# Antibody Fv design against a cytosolic protein from Peribacillus

Target, a Peribacillus cytosolic protein: MGFFSSFLKRFDSQVETGDHNPDDRLKTRYYKADLRKVLHEIESVLKKKGAVIGNVSAEHGELSATIKTPVNAFVVASIVTVRPFETALDFTVSTEMKRITGNYNVLADLIHSLYLEIDGKVPVIK

Starting Fv, numbered sequentially along each chain: VH: QVQLQQSGPELVRPGASVKMSCKASGYTETLARMHWVKQRPGQALEWIGMIRTGVGATTLNQKFRGKATLNVDKSSNTAYMQLSSLTSEDSAVYYCARKDGGLFYWGQGTTLTVSS VL: DIQMTQSPASLSASVGETVTITCRASENIFLMLTWYQQKQGKSPQLLVYNRNKLMEGVPSRFSGSGSGTQFSLKINSLQPEDFGGYFCQHNSLKRMTFGGGTKLEVK

Backbone model:
Amino acid sequence: MGFFSSFLKRFDSQVETGDHNPDDRLKTRYYKADLRKVLHEIESVLKKKGAVIGNVSAEHGELSATIKTPVNAFVVASIVTVRPFETALDFTVSTEMKRITGNYNVLADLIHSLYLEIDGKVPVIK
Amino acid sequence: QVQLQQSGPELVRPGASVKMSCKASGYTETLARMHWVKQRPGQALEWIGMIRTGVGATTLNQKFRGKATLNVDKSSNTAYMQLSSLTSEDSAVYYCARKDGGLFYWGQGTTLTVSS
Amino acid sequence: DIQMTQSPASLSASVGETVTITCRASENIFLMLTWYQQKQGKSPQLLVYNRNKLMEGVPSRFSGSGSGTQFSLKINSLQPEDFGGYFCQHNSLKRMTFGGGTKLEVK
């Protein structure tokens, strides 16, 4: 990844996680728990951060929320059952805010903070 | 960058099954999710399902449960979709699509014709 | 489950006119809406992502707007190559949801 590509990434208004994401903050995390437990804990963590919960669907393994700090952002959590008691958790976070230093790092740090909070409540597999 | 090459057109009889492929080439991306989409002539696109290629976990549109089966061969970086118990309603163009960096990349489509 | 309602289903216009196509989401999707152009017999071509970001190579006469549940694609000063199909799409990390499509035809 060249310098120009890295520089442009700083201004992305949407950041998402993935199994092969080169940014360790954004690697998909897997938990030793069922989908409903993971969903419950994500909702709890977001509420504690002052988020307004939008859509919650245990059937589709999705939750959306709007958060105002550290930046106004829309958070979507995606929860997928891989096998009994192995659950993958992913995030997509978007903002309309324009920052002189860009949005990538603040959004990535937000995702990382959500993962760290959930890691303290649910056993992590990887 | 990412290119998705789908298998060629298929002509099959009602009641048969067909298996089509979608091979990803070029750069392996951070999000390894392959989607499948159906489009009948002159009609809107219809989402079939998604497979998480790293672990093989799938999510299907309920309409396609029992109709579509998604698989992946990680060693060849190829996703597969099998359609069973074919009827004329299954005649369509089928696309694979891959999400990467918030964008979708589409295959060229596989035309399936189910004819007696 | 999120549903996308697109209107109109068909639209007739002349070269040089300005047209607007709309999509409504059944739930708040923030800015997570994508617009595609699809020529007959071709795979979808991405025009606009994240509501209003133009893909490289897309003419500036295309613009997207909206947020939450109401979104629009505007095409200023139609050119002959703009006639064809258009549709919106929303996705979660697991699902894709499509609008019903709009067929833009020359008057």

All structures, and all judgements of whether a change strengthened, weakened or preserved binding, were computed rather than measured.

## Light-chain CDR-L1 and CDR-L3, and heavy-chain CDR-H1

Round 1 made the light-chain change F30→M in CDR-L1, where phenylalanine lay against target F74, S94, T95 and E96. The result was a predicted loss, so the starting design remained the parent, the best design so far. Methionine reached only target A73 and F74. Losing the neighbouring contacts may have mattered here, although this did not establish a need for the ring.

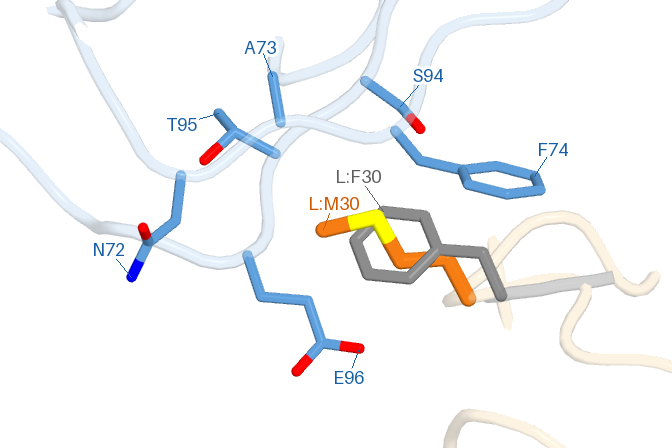
Light-chain F30→M near target F74 and S94–E96, with the old side chain gray, the new one orange and target residues blue. Here and below, any dashes link polar atoms that lie close in one sampled model; the text follows the consensus of the predictions, so the two can differ.

Round 2 tried light-chain L93→F in CDR-L3, replacing a leucine that touched target S78, D90 and F91. The change was predicted to be harmless but, like every change that merely tied, was not carried forward. Phenylalanine held no steady contact, suggesting that leucine's particular contacts were dispensable.

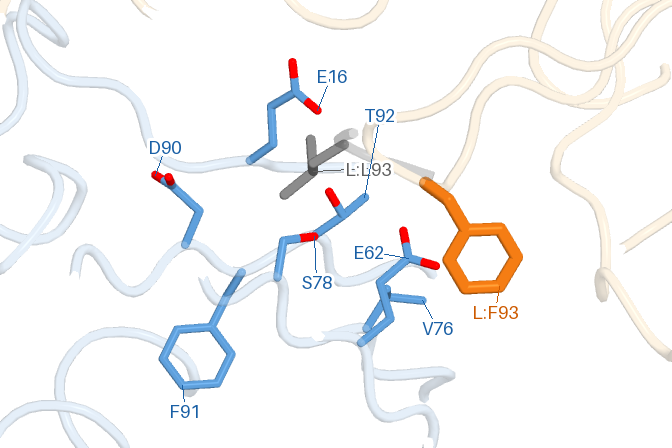
Light-chain L93→F near target S78, D90 and F91.

Heavy-chain T30, in CDR-H1, rested on target H20 and formed backbone-to-backbone hydrogen bonds with target D19 and H20. In round 3, T30→K ranked level with the parent. Lysine kept the packing but lost the hydrogen bonds, perhaps offset by a new one from the heavy-chain G101 backbone to target E16.

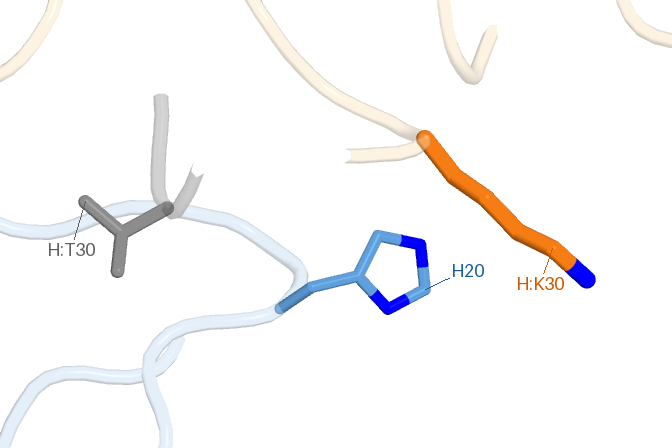
Heavy-chain T30→K beside target H20, with the old binder overlaid on the new pose.

Round 4 returned to the leucine against target S78, D90 and F91 with light-chain L93→S. This ranked lower and was discarded. Serine only grazed target S78. Since phenylalanine had been tolerated without steady contacts, the position may need hydrophobic bulk, possibly to support the shape of CDR-L3.

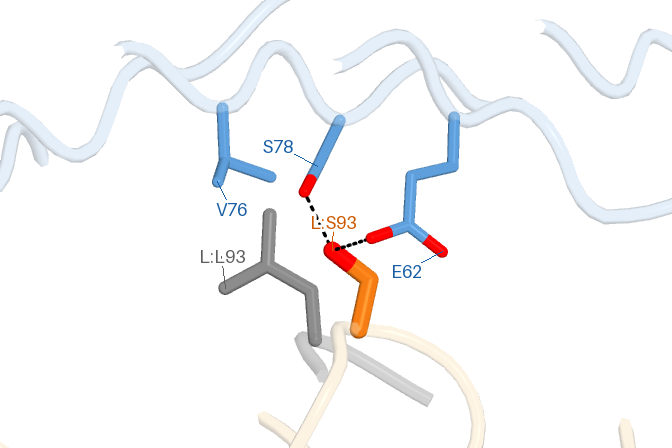
Light-chain L93→S near target E62, V76 and S78, with the old binder overlaid on the new pose.

## The target strand from S78 to V82

In round 5, heavy-chain A57→F enlarged a CDR-H2 residue that just reached target V80, T81 and V82. Predicted binding was essentially unchanged. The ring settled against all three, so added packing alone was evidently not enough.

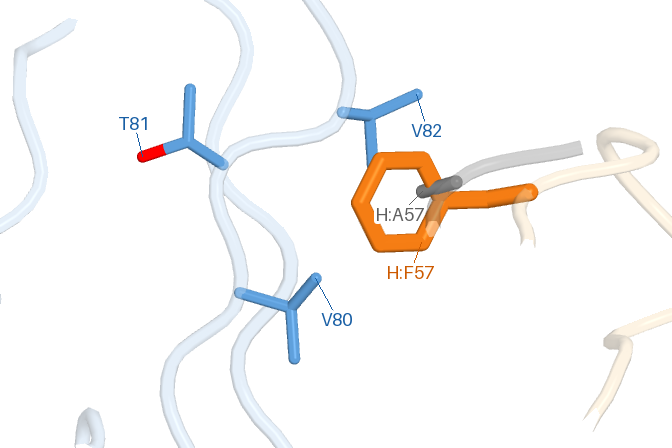
Heavy-chain A57→F beside target V80, T81 and V82.

Round 6 introduced light-chain K94→N in CDR-L3. Lysine had hydrogen-bonded to the backbone of target H60 and I79 while lying against S78 and V80. The change gave a predicted gain and entered the parent. Asparagine bonded to the backbone of target H60 and G61, and also to S78. Its short amide, able both to donate and to accept hydrogen bonds, probably suited these polar groups better than a long, flexible cation.

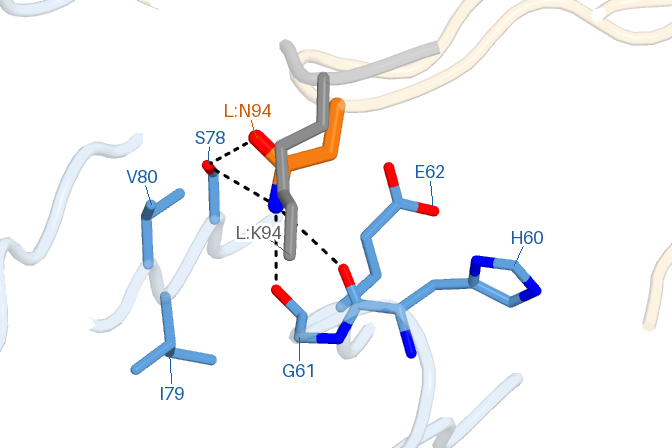
Light-chain K94→N among target H60, G61, S78 and I79.

## The CDR1 loops beside target F74 and D19–H20

Light-chain N28, in CDR-L1, brushed target T66 and F74 before round 7 made the change N28→V. There was no appreciable predicted effect. Valine only skimmed target F74, consistent with a peripheral position.

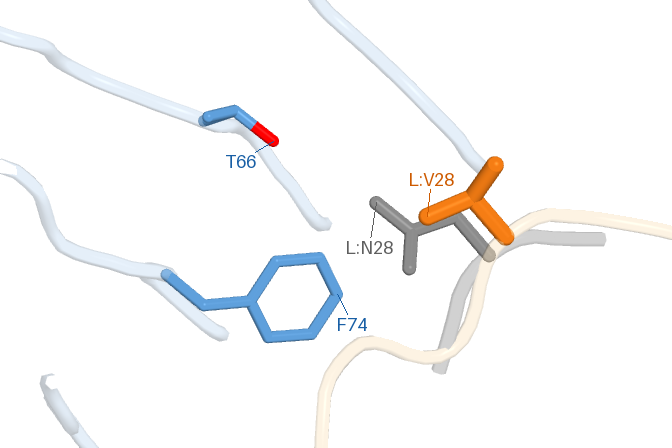
Light-chain N28→V near target T66 and F74.

Round 8 tested heavy-chain T30→S; in this parent, threonine simply rested on target H20. The two designs ranked alike. Serine preserved that contact and heavy-chain L31 gained one with target G18, so threonine's methyl group appeared unimportant.

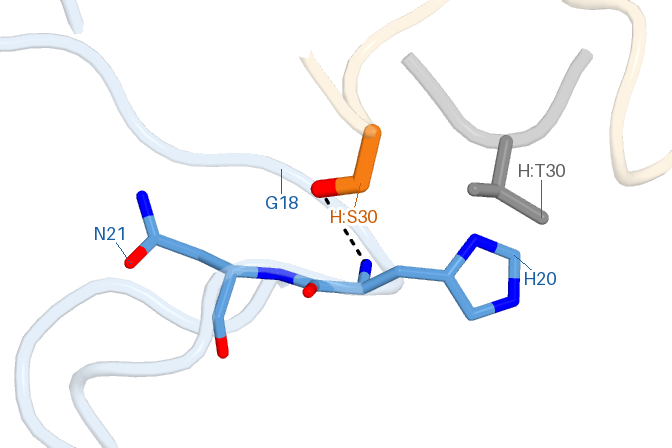
Heavy-chain T30→S near target G18, H20 and N21, with the old binder overlaid on the new pose.

In round 9, heavy-chain L31→D replaced a CDR-H1 leucine that had no persistent target contact in the parent. It was predicted to be helpful and was retained. Aspartate lay against target D19, bringing two negative charges together. That would ordinarily be unfavourable, and the contacts do not explain the gain.

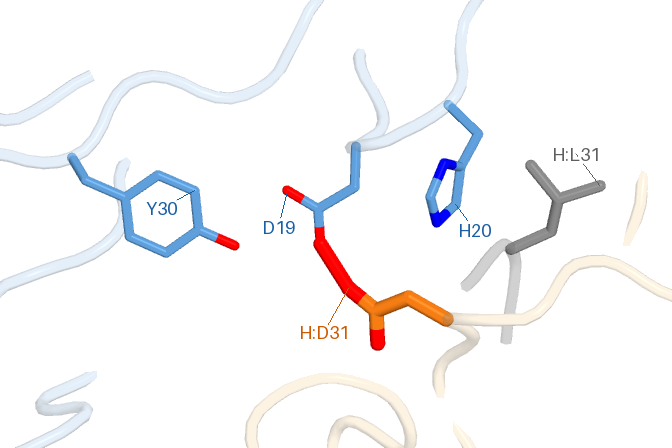
Heavy-chain L31→D near target D19, H20 and Y30, with the old binder overlaid on the new pose.

## The light chain around target E62 and E96

Round 10 made light-chain S92→L in CDR-L3, where serine hydrogen-bonded to target E62. Neither gain nor loss was predicted. Leucine leaned on target E62 and V76, while the salt bridge from heavy-chain K99 to target E16 disappeared. New packing may have balanced the lost polar interactions.

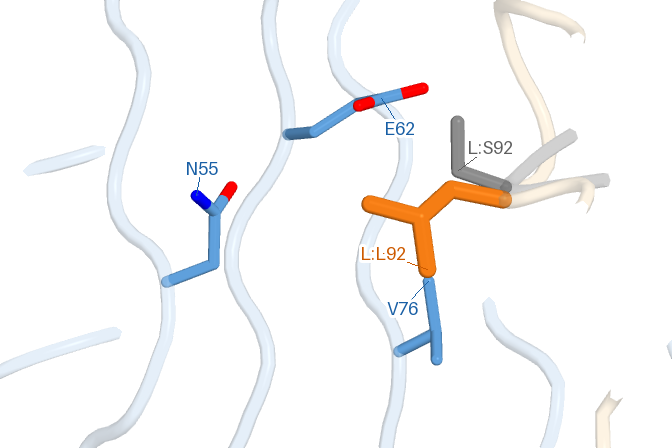
Light-chain S92→L near target N55, E62 and V76.

Light-chain L31→Q, in round 11, altered a CDR-L1 residue resting on target E96. The variant tied with the parent. Glutamine instead hydrogen-bonded to the target T95 backbone, apparently an even exchange.

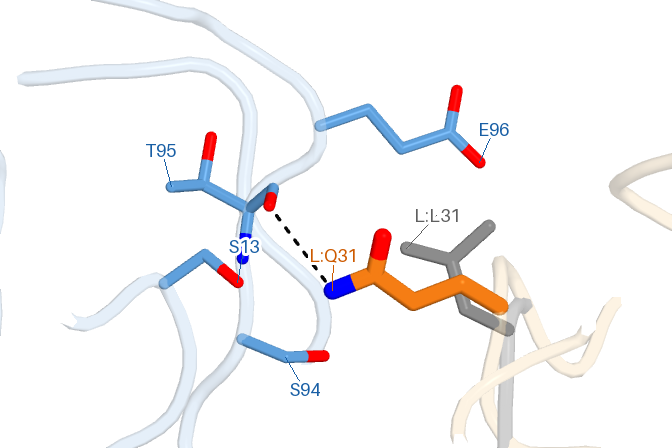
Light-chain L31→Q beside target T95 and E96.

Round 12 applied light-chain N94→G. In the parent, asparagine bonded to target S78 and the backbone of H60, G61 and I79, and touched E62. The change was predicted to be harmful, so asparagine stayed. Glycine made only glancing contact with target E62, and light-chain R95 lost its salt bridge to that residue. New contacts elsewhere seemingly could not replace the amide's network, and glycine may also have loosened the loop.

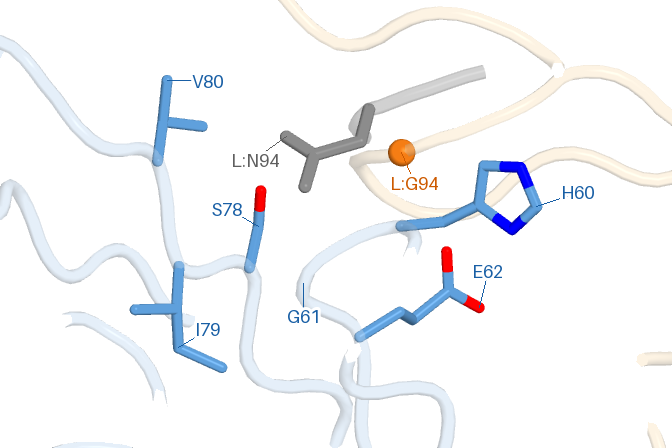
Light-chain N94→G among target H60, G61, E62, S78 and I79.

## The heavy chain around target D19 and Y30

Round 13 combined heavy-chain R52→G and A57→N in CDR-H2. Arginine had formed salt bridges with target D19 and D90, and alanine had touched target V82. The pair ranked lower and was dropped. Glycine scarcely reached target V80, asparagine hydrogen-bonded to target T81, and the pose shifted, with light-chain F30 leaving target S94 and T95. Removing arginine without replacing its contacts was a plausible cause, but neither change was tested alone.

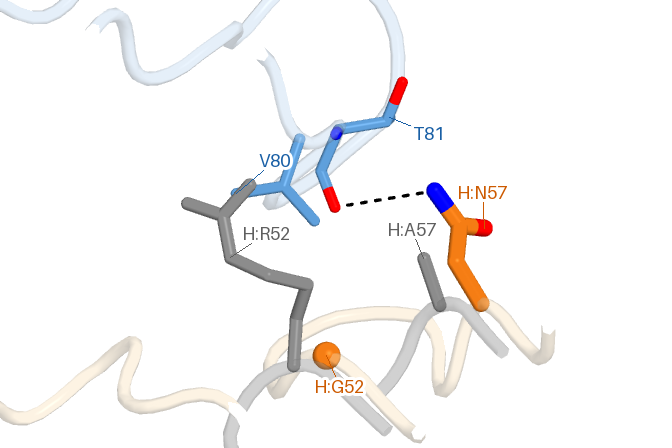
Heavy-chain R52→G and A57→N near target V80 and T81, with the old binder overlaid on the new pose.

In round 14, heavy-chain E29→Q neutralised a CDR-H1 glutamate in marginal contact with target H20. The ranking hardly moved. Glutamine found no lasting partner, suggesting that the charge contributed little.

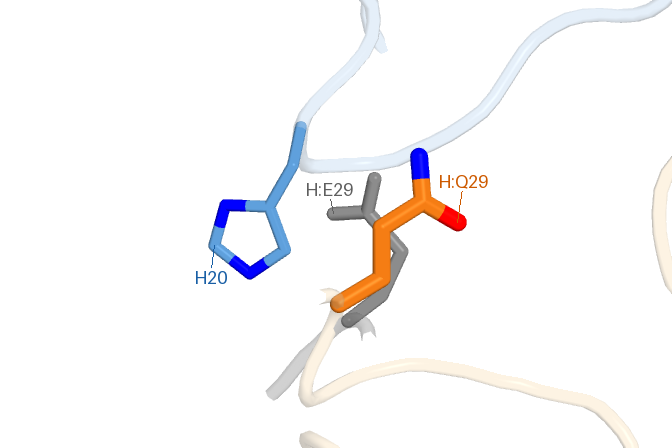
Heavy-chain E29→Q near target H20.

Round 15 paired heavy-chain R52→L with G54→S in CDR-H2. Arginine had bridged target D19 and D90, whereas glycine had no stable contact. This design ranked higher and became the parent. Leucine lightly touched target D19, Y30, V80 and A88, serine hydrogen-bonded to target D19 and Y30, and heavy-chain M50 came against target V80. Serine may have taken over the polar role while leucine suited the nonpolar surface nearby, although their contributions could not be separated.

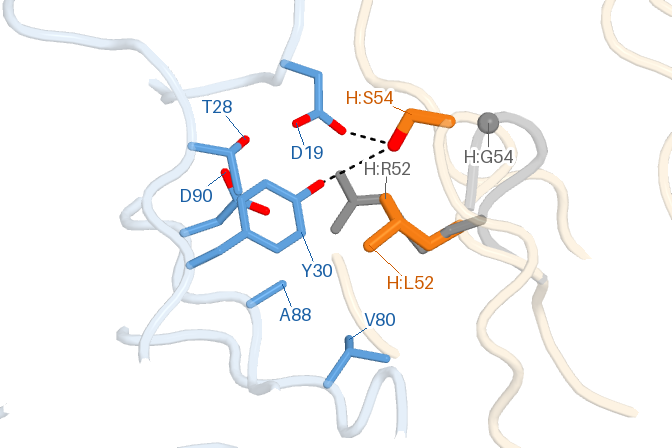
Heavy-chain R52→L and G54→S among target D19, Y30, V80, A88 and D90.

## Light-chain CDR-L1 over target F74

Round 16 joined light-chain F30→G and M32→L. Phenylalanine had covered target F74, S94, T95 and E96, and methionine had also touched F74. Together the changes were predicted to be harmless, and the parent stood. Leucine maintained the contact with target F74, which glycine barely reached. The contacts do not explain why losing the ring was tolerated here but not with F30→M; both the accompanying change and the parent differed.

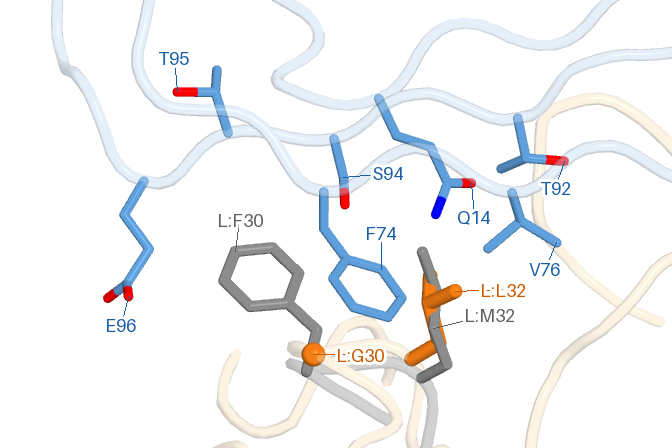
Light-chain F30→G and M32→L near target F74, V76 and S94–E96.

## The interface as a whole

The best design came from round 15 and ranked far higher than the start, with a confidently predicted interface. It carried light-chain K94→N and heavy-chain L31→D, R52→L and G54→S.

Its sequence was: VH: QVQLQQSGPELVRPGASVKMSCKASGYTETDARMHWVKQRPGQALEWIGMILTSVGATTLNQKFRGKATLNVDKSSNTAYMQLSSLTSEDSAVYYCARKDGGLFYWGQGTTLTVSS VL: DIQMTQSPASLSASVGETVTITCRASENIFLMLTWYQQKQGKSPQLLVYNRNKLMEGVPSRFSGSGSGTQFSLKINSLQPEDFGGYFCQHNSLNRMTFGGGTKLEVK

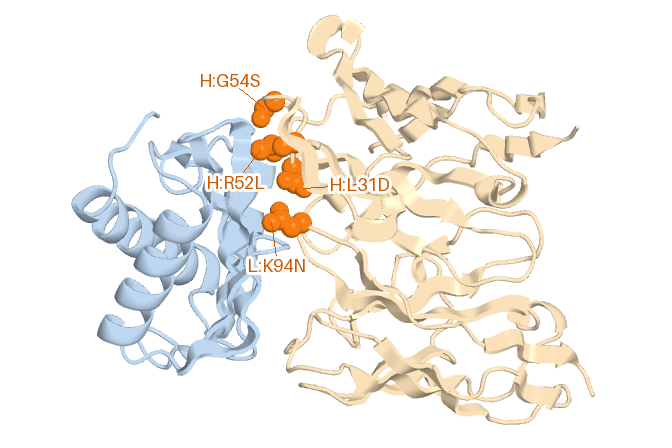
The final complex, with the target pale blue, the binder pale orange and side chains that differ from the start as orange spheres.

In the light chain, the predictions favoured asparagine at 94, bonding to the backbone of target H60, G61 and I79, beside a bulky hydrophobic residue at 93. In the heavy chain, they favoured leucine at 52 together with serine at 54, whose small polar side chain engaged target D19 and Y30. Aspartate at heavy-chain 31 was also preferred, for unclear reasons.

Salt bridges from heavy-chain R33 and K99 and light-chain R51 to target D90, E16 and E96, respectively, also featured in the modelled interface, as did nonpolar packing of heavy-chain M50 and V55 on target V80 and V82. None of these binder positions was varied. Light-chain F30 and M32 covered target F74, though the evidence for needing a ring was mixed.

The predictions argued against serine at light-chain 93, glycine at light-chain 94, methionine at light-chain 30, and the heavy-chain pairing of glycine at 52 with asparagine at 57. Extra hydrophobic bulk at heavy-chain 57 or light-chain 92 brought no predicted gain. The most interpretable gains instead accompanied short polar side chains that hydrogen-bonded to several target groups, with hydrophobic residues close by.